# Side-chain preferences of an antibody Fv against ribosomal protein uS9

The target is small ribosomal subunit protein uS9: MTHAKVIDGRYYGTGKRKNAIARVFLSSGAGNVTVNGRTFDNYFPREILRIIAMQPFAALGKENQFDVEVNVRGGGVSSQAEAVRHGIARALVRLDEHNKPTLKRAGYLTRDARKKERKKPGQPGARKKFQYSKR

The starting antibody Fv, numbered sequentially along each chain, is: VH: QVQLVQSGAEVKKPGSSVKVSCKASGGNFRDLVASWVRQAPGQGLEYLGWILHHYRAFKYNEKFKGRVTITADKSTSTAYMELSSLRSEDTAVYYCARGNIVDSPRDYGYYWGQGTMVTVSS VL: DVVMTQSPLSLPVTLGQPASISCRSSQSLLSSDGNITLYWFQQRPGQSPRRLIYKGSERYSGVPDRFSGSGSGTDFTLKISRVEAEDVGVYYCMQDVKLELTFGQGTKLEIK

Predicted complex (target, then binder):
Amino acid sequence: MTHAKVIDGRYYGTGKRKNAIARVFLSSGAGNVTVNGRTFDNYFPREILRIIAMQPFAALGKENQFDVEVNVRGGGVSSQAEAVRHGIARALVRLDEHNKPTLKRAGYLTRDARKKERKKPGQPGARKKFQYSKR
Amino acid sequence: QVQLVQSGAEVKKPGSSVKVSCKASGGNFRDLVASWVRQAPGQGLEYLGWILHHYRAFKYNEKFKGRVTITADKSTSTAYMELSSLRSEDTAVYYCARGNIVDSPRDYGYYWGQGTMVTVSS
Amino acid sequence: DVVMTQSPLSLPVTLGQPASISCRSSQSLLSSDGNITLYWFQQRPGQSPRRLIYKGSERYSGVPDRFSGSGSGTDFTLKISRVEAEDVGVYYCMQDVKLELTFGQGTKLEIK
Repeated sequence: MTHAKVIDGRYYGTGKRKNAIARVFLSSGAGNVTVNGRTFDNYFPREILRIIAMQPFAALGKENQFDVEVNVRGGGVSSQAEAVRHGIARALVRLDEHNKPTLKRAGYLTRDARKKERKKPGQPGARKKFQYSKR
Repeated sequence: QVQLVQSGAEVKKPGSSVKVSCKASGGNFRDLVASWVRQAPGQGLEYLGWILHHYRAFKYNEKFKGRVTITADKSTSTAYMELSSLRSEDTAVYYCARGNIVDSPRDYGYYWGQGTMVTVSS
Repeated sequence: DVVMTQSPLSLPVTLGQPASISCRSSQSLLSSDGNITLYWFQQRPGQSPRRLIYKGSERYSGVPDRFSGSGSGTDFTLKISRVEAEDVGVYYCMQDVKLELTFGQGTKLEIK
């Protein structure tokens, strides 16, 4: 792959959400996940957080095909799950650039998944779509 | 303080579909899991499915696979549960329940709507 | 599926006396982080369920202190230290170790 980023025989991706930063390392495997040296379910004890973090694999139909190592810090636990999701998505693009359209369409490649409010065209003073929206 | 208001009672014929709404006020709609639970007359509580709209995450009870669809409309803070191919045993009160995706000191979730009676009879 | 089993299913109690309701799960409700994923709800006649207890033993805001929860692993108990007339209803235990929620059968509390 012309865009592969391999570190220590693994594909690397950094994810960010608010103050959370996740460094993700992917390798082929059976789906073993560790986060900050802890098992996945130990670190993210709520099932919904684990589902959120793993959404990029679900979107590609590639569940349980990779071992994942995560070093995450900062933010709250929900922001960390989103940061892990972002890092996994970026690592998957580096593994195979053909993953990018699916992951982009799902919104997993954007650093900030917050929806920004936009003014509709045609409102008086509603030029904010063409100006940077705060968020 | 999350408040959940559901749509009114419905009477349906076998084979038809029903769609129950659950509008939330208060709280952050983004972080609220919408779970659907039903209670047949004189019976206990039975889970149907859940949605977390912002993350496009959902799951259905396998018992209802193919018959239940759970959706949400962020602009109105409303979740919906649709049950198709209705049978007489689907007669029940349908509840929405909402909780946060993480526990917090102020709110550990499971606010309940008032319920929606759905009667399936020929 | 996590099966939740309550006993008794019917519980007649004299006003002012204690009541005790048991809930057993088919698997441990102890999360890997040490938290207990067990809840208790009260359903008064004609009403929707009302939250009582989370984490096996913690009362929700506004729940009287006569309600207490205890237990660990697979065995849990809800106690009412002195039953009042307003406590009539059906009590359910529930697990959310998985988001596919499962409930006990319910315990109907009645005043003798």

All structures and effects on binding are computed rather than measured, and they may be mistaken.

## The CDR-H3 loop

The first variant carries VH D103Y, which replaces an aspartate that only grazes target R46. Its predicted affinity probably stays level with that of the starting design, which remains the running best. The tyrosine rests against R46 in a shifted pose. An aromatic ring and a carboxylate are both reasonable partners for arginine, so the change may trade one modest interaction for another.

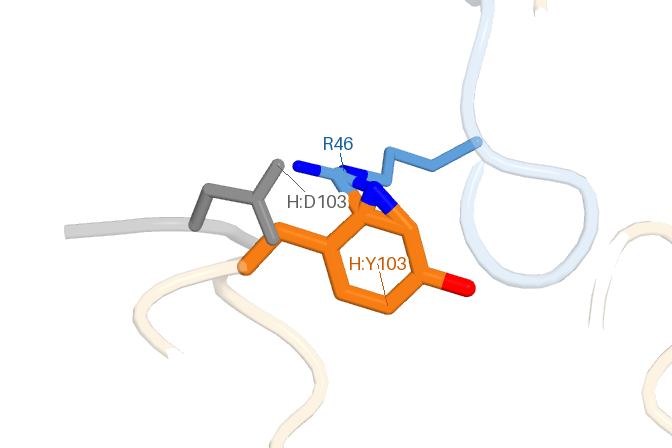
VH D103Y beside target R46, with the old side chain in gray, the new one in orange and the target in blue. Dashes in these pictures mark polar contacts in a single prediction; only those that persist from model to model count as bonds in the text.

One position earlier, VH V102 lies against target L49 and V77. The prediction for VH V102Y flags a possible loss of affinity, and the valine stays. The variant cannot be placed reliably on the target, so its contacts are unknown. The ring may be too large for the space the valine occupies, but there is no dependable structure to confirm this.

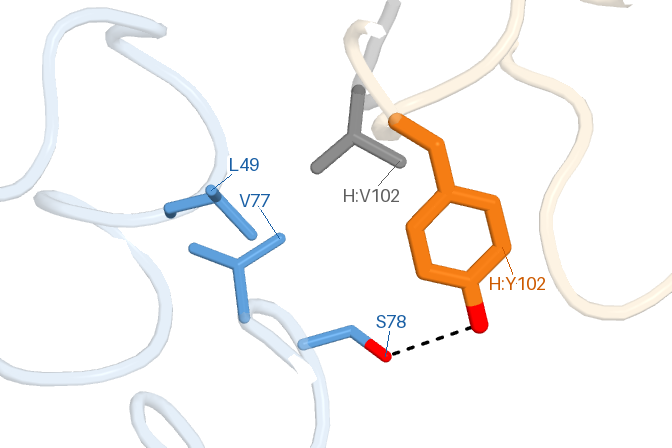
VH V102Y with target L49, V77 and S78.

## The VL loops and CDR-H3 along target residues 41 to 49

Consider VL S31L, in CDR-L1, where the serine makes only marginal contact with target P45. The change is predicted to improve binding greatly, and the variant becomes the running best. The leucine packs against P45, and covering the nonpolar proline ring with an aliphatic side chain is the likely source of the gain. The pose also moves, taking VH R30 away from the like charge of target K18, which may help. The same movement costs the contact between VH V102 and target L49, along with a hydrogen bond from VL S32 to the backbone of target D41.

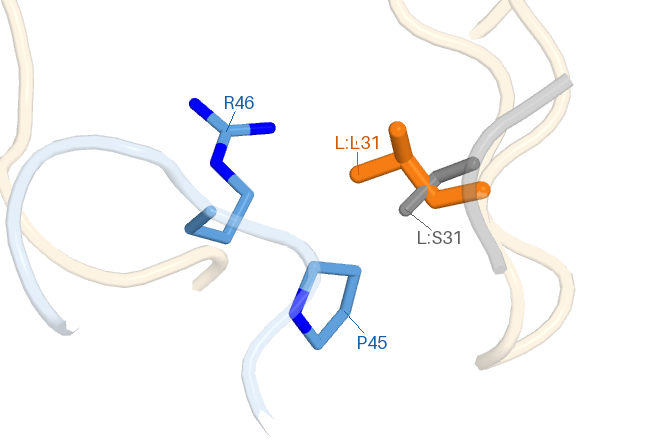
VL S31L with target P45 and R46, the earlier binder superimposed on the new pose.

The neighbouring VL S32 now touches target N42 and forms a hydrogen bond to its backbone. With VL S32M, modelled binding regresses from the running best. The methionine reaches both D41 and N42 of the target, but it has no hydroxyl, and the hydrogen bond disappears. Broader contact with two polar residues apparently does not repay that loss.

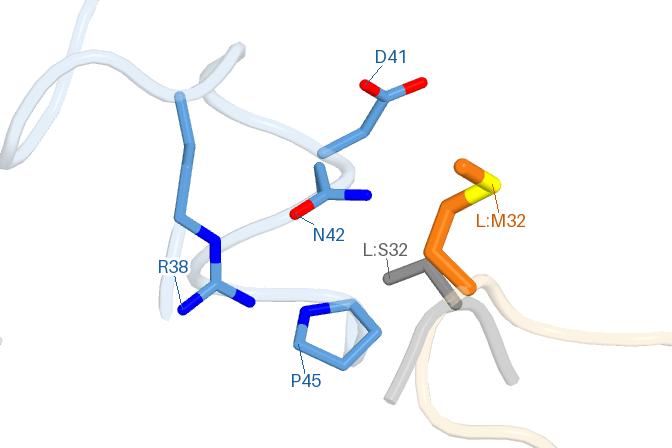
VL S32M with target R38, D41, N42 and P45.

In CDR-L3, VL L99R replaces a leucine that lies against target I48 and makes a backbone hydrogen bond with target E47. This variant's predicted affinity probably sinks below that of the running best. The arginine keeps the backbone bond but leans on E47 instead of I48, without forming a salt bridge. As the pose shifts, VH Y55 loses its hydrogen bond to target E82 and VH R30 again approaches target K18, while VH R56 gains a backbone hydrogen bond with target Q55. Giving up the hydrophobic contact with I48 is a plausible cause, perhaps compounded by the disturbance in VH.

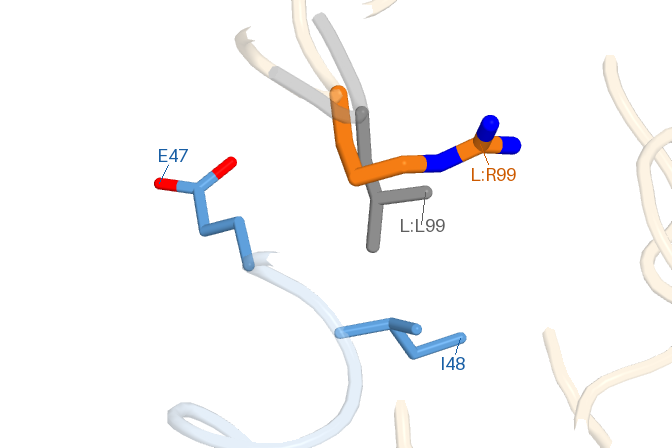
VL L99R with target E47 and I48, the earlier binder superimposed on the new pose.

VL S32Q puts a longer polar side chain in place of the serine that bonds to the backbone of target N42. The calculation signals a possible drop in affinity, and the serine is retained. Glutamine still touches N42 but does not make the hydrogen bond, although its amide is a capable donor. Taken with the methionine variant, this suggests that polarity alone is insufficient and that the donor must sit close to the binder's main chain.

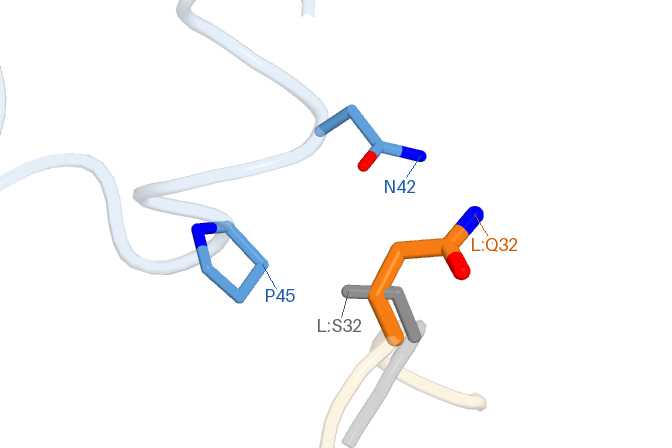
VL S32Q with target N42 and P45, the earlier binder superimposed on the new pose.

Consider next VH V102A, which trims a valine that in the running best only brushes target L49 and S78. The change is expected to leave binding about the same and is not carried forward. The alanine has no persistent contact with the target. The valine therefore seems to contribute little in this pose, and the position appears to tolerate a smaller side chain more readily than it did the bulky tyrosine.

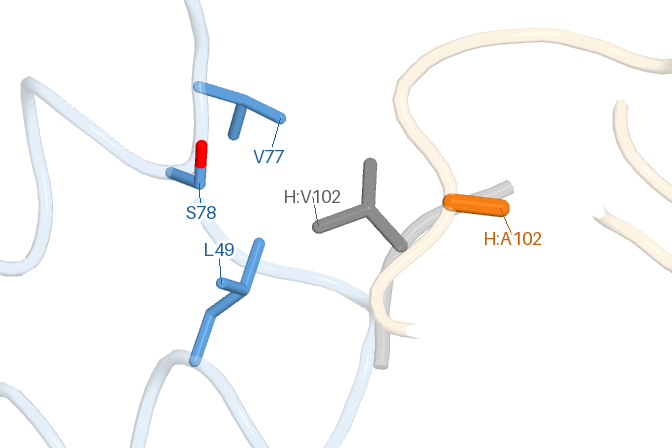
VH V102A with target L49, V77 and S78.

Back in CDR-L1, VL D33P replaces an aspartate that rests on target P45. The predicted result is a large regression from the running best. The proline makes no lasting target contact, and the adjacent VL S32 leaves target N42 for P45, giving up its hydrogen bond. VH W50 also parts from target I51, and a new backbone hydrogen bond between VL D96 and target R46 does not make up the difference. Proline restricts the backbone and removes an amide hydrogen, so it probably reshapes the loop and displaces several contacts at once.

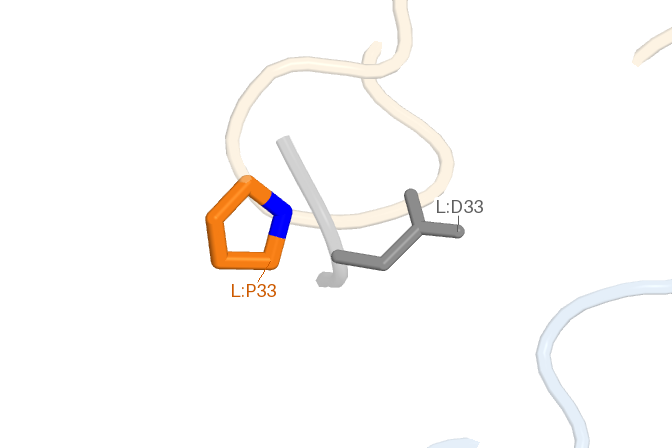
VL D33P, the earlier binder superimposed on the new pose, with no target residue near enough to be drawn.

VL T37R introduces a long, positively charged side chain where the threonine has no stable contact with the target. The variant's predicted affinity probably rises above that of the running best, and the change is kept. The arginine lies against target R46, despite their like charges. In the adjusted pose, VH N100 and VH I101 both gain backbone hydrogen bonds with R46, and VH R30 forms a salt bridge with target E82. Arginines can stack through their flat guanidinium groups, and here the added packing and polar bonds seem to outweigh the repulsion. Charge alone would be a poor guide to this result.

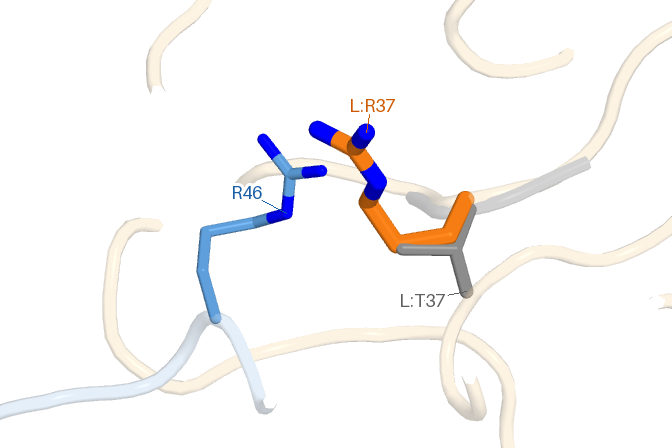
VL T37R with target R46, the earlier binder superimposed on the new pose.

VL L31I exchanges the leucine on target P45 for its isomer. The prediction points to little or no effect on affinity, so the leucine stays. Isoleucine also packs against P45, while VH F58 picks up a contact with target Q131 and VL S32 a hydrogen bond to the backbone of target D41. These additions bring no evident net benefit. What seems to matter is an aliphatic surface against the proline, which either isomer supplies.

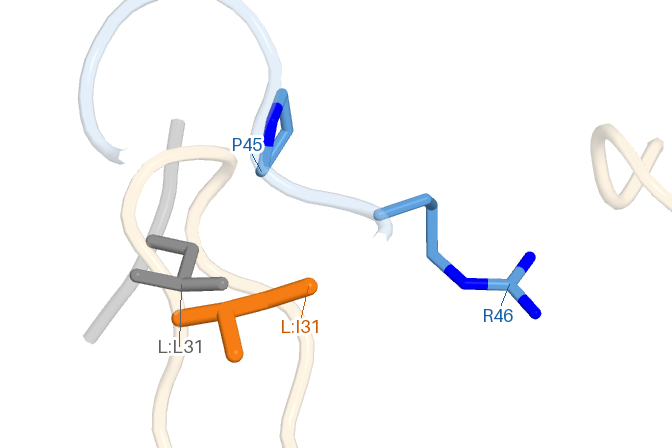
VL L31I with target P45 and R46.

In CDR-H3, VH I101 contacts target I48 and L49 in addition to making its backbone hydrogen bond with target R46. The change VH I101M tends to leave modelled binding alone and is not adopted. Methionine preserves the backbone bond and the I48 contact but no longer packs against L49, and VH V102 comes away from target V77. The retained interactions are presumably the more important ones, and a flexible hydrophobic side chain can support them about as well as a branched one.

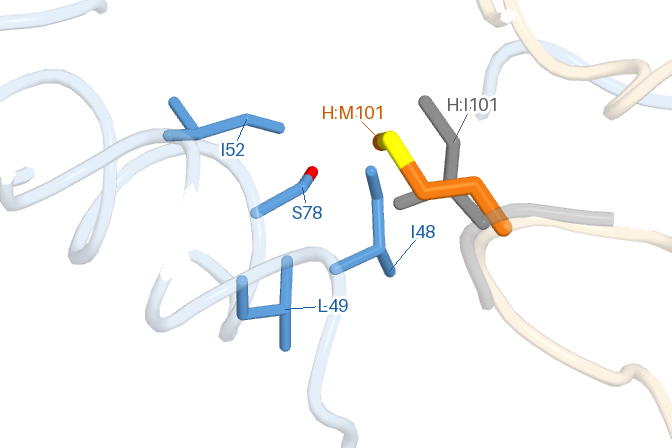
VH I101M with target I48, L49, I52 and S78.

VL D33W substitutes a large aromatic side chain for the aspartate beside target P45. Computed binding falls back from the running best, and the aspartate remains. The tryptophan keeps the P45 contact, reaches target R38 and forms a hydrogen bond to the backbone of target N42. These richer contacts do not explain the loss. Removing a negative charge near a basic stretch of the target, or the shift in pose that accompanies the ring, might be responsible.

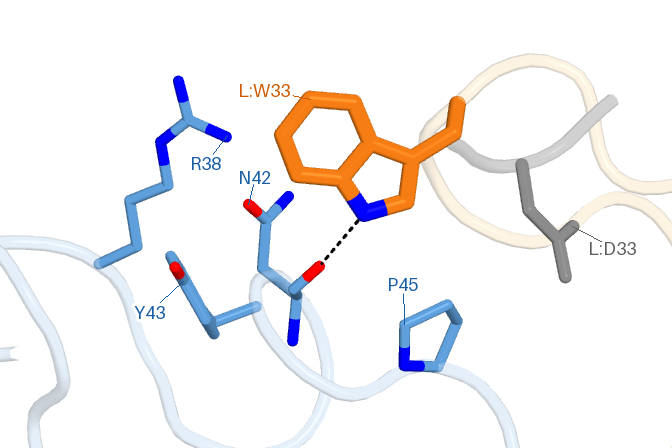
VL D33W with target R38, N42, Y43 and P45.

VL L99V shortens the CDR-L3 leucine that touches target I48 and shares a backbone hydrogen bond with target E47. Predicted affinity probably stays level, and the running best is unchanged. Valine keeps the bond and sits against target E47, I48 and I51, while VH W50 loses its own contact with I51. The hydrophobic packing thus seems to be redistributed with little net effect. Unlike arginine, valine stays on I48, which supports the idea that this contact is what the position needs.

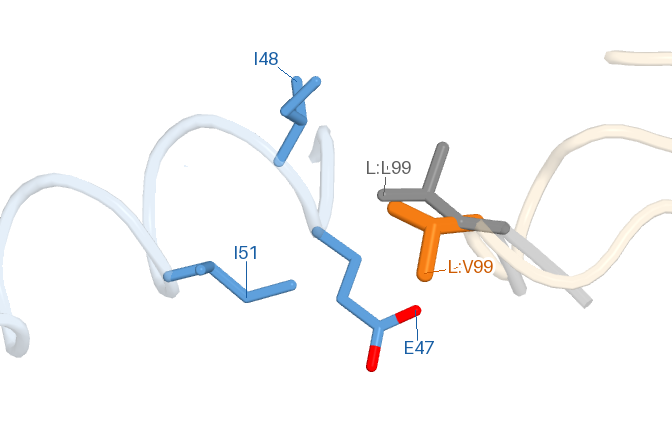
VL L99V with target E47, I48 and I51.

VL L31H places an imidazole ring where the leucine covers target P45. The prediction flags a severe loss of affinity, and the change is dropped. No trustworthy pose emerges, so the loss cannot be traced to particular contacts. Across this position, however, leucine and isoleucine fare much better than serine or histidine, a pattern consistent with a preference for nonpolar, aliphatic packing on the proline.

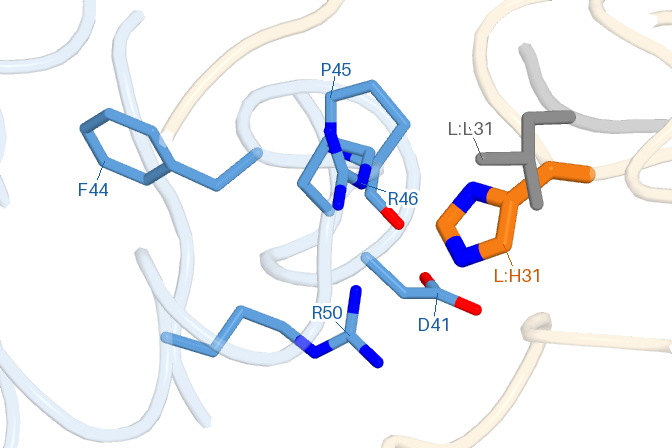
VL L31H superimposed on the earlier design's pose, with target D41, F44, P45, R46 and R50.

## The CDR-H1 loop

Consider VH V33I, which adds one carbon to a valine that has no consistent contact with the target. The change is predicted to improve binding, and the variant becomes the running best. Isoleucine reaches target I48, joining VH W50, VH L52, VH I101 and VL L99 around that helical residue. The extra length probably fills a gap in this hydrophobic cluster while preserving the β-branched shape of the valine.

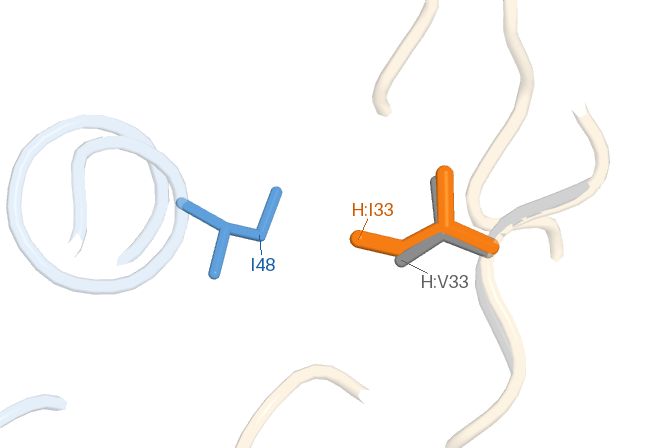
VH V33I with target I48.

VH R30K alters an arginine that forms salt bridges with target E82 and D112 but also lies close to the positive charge of target R17. In predicted binding, the variant shows essentially no change from the running best, and the arginine is retained. The lysine holds no steady contact with the target. Losing two salt bridges at so little cost suggests that they are worth little on balance, perhaps because water competes for the charges or because repulsion from R17 offsets them.

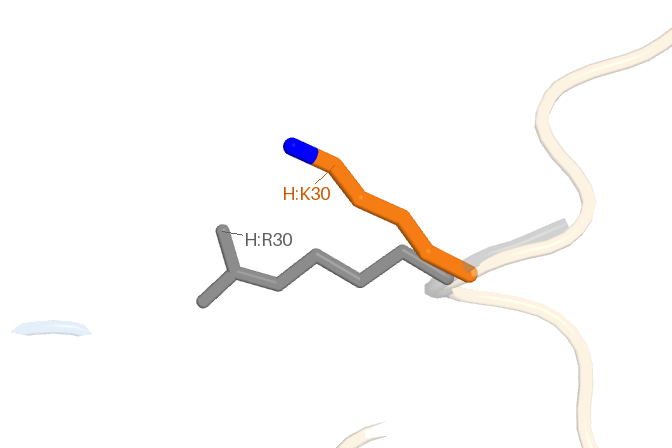
VH R30K, the earlier binder superimposed on the new pose, with no target residue near enough to be drawn.

VH L32Y replaces a leucine that makes no sustained contact with the target. The variant's computed affinity probably remains level with that of the running best, and the change is not kept. Although the pose shifts, the tyrosine likewise finds no partner. This side chain probably points away from the binding surface, even though its neighbour VH I33 touches the target.

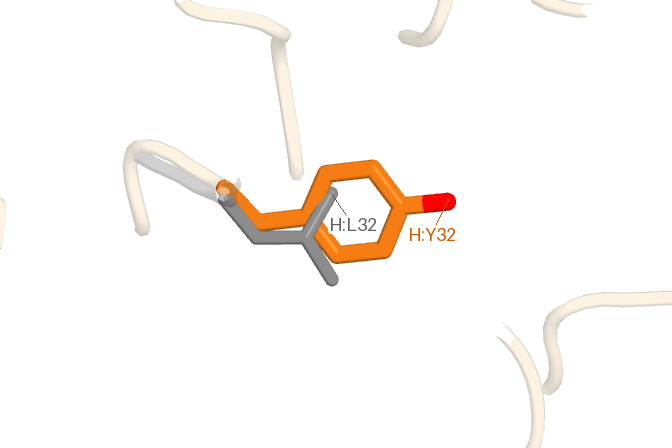
VH L32Y, the earlier binder superimposed on the new pose, with no target residue near enough to be drawn.

## The interface as a whole

The best design overall combines VL S31L, VL T37R and VH V33I. It is predicted to bind far better than the starting design, and its interface is modelled with confidence.

Its sequence is: VH: QVQLVQSGAEVKKPGSSVKVSCKASGGNFRDLIASWVRQAPGQGLEYLGWILHHYRAFKYNEKFKGRVTITADKSTSTAYMELSSLRSEDTAVYYCARGNIVDSPRDYGYYWGQGTMVTVSS VL: DVVMTQSPLSLPVTLGQPASISCRSSQSLLLSDGNIRLYWFQQRPGQSPRRLIYKGSERYSGVPDRFSGSGSGTDFTLKISRVEAEDVGVYYCMQDVKLELTFGQGTKLEIK

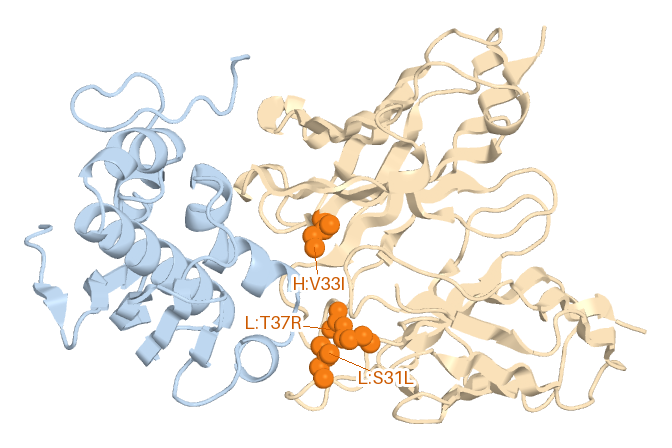
The final complex, with the target in pale blue, the binder in pale orange and the side chains that differ from the start as orange spheres.

The predictions favor a binder that surrounds target I48 with hydrophobic side chains, supplied here by VH I33, VH W50, VH L52, VH I101 and VL L99. Isoleucine is preferred to valine at VH 33, apparently for its reach, whereas methionine at VH 101 and valine at VL 99 are tolerated. VH Y55 extends the modelled interface to target I52, Q55 and E82, although no variant tests it or the other CDR-H2 residues.

Along the target loop containing P45 and R46, the predictions favor leucine or isoleucine at VL 31 to cover the proline, a short serine at VL 32 to bond with the backbone of nearby target N42, and the original aspartate at VL 33. Arginine is favored at VL 37, where it lies against R46 in an arrangement that also includes backbone hydrogen bonds from VH N100 and VH I101 and, in the final design, a salt bridge from VH D103.

The changes to avoid, on the same computed evidence, are polar side chains at VL 31, longer ones at VL 32, proline or tryptophan at VL 33, arginine at VL 99 and a bulky ring at VH 102. VH positions 30, 32 and 103 appear indifferent to the single change tried at each. In general, the predictions reward well-fitted packing around target P45, R46 and I48 more than additional contacts elsewhere.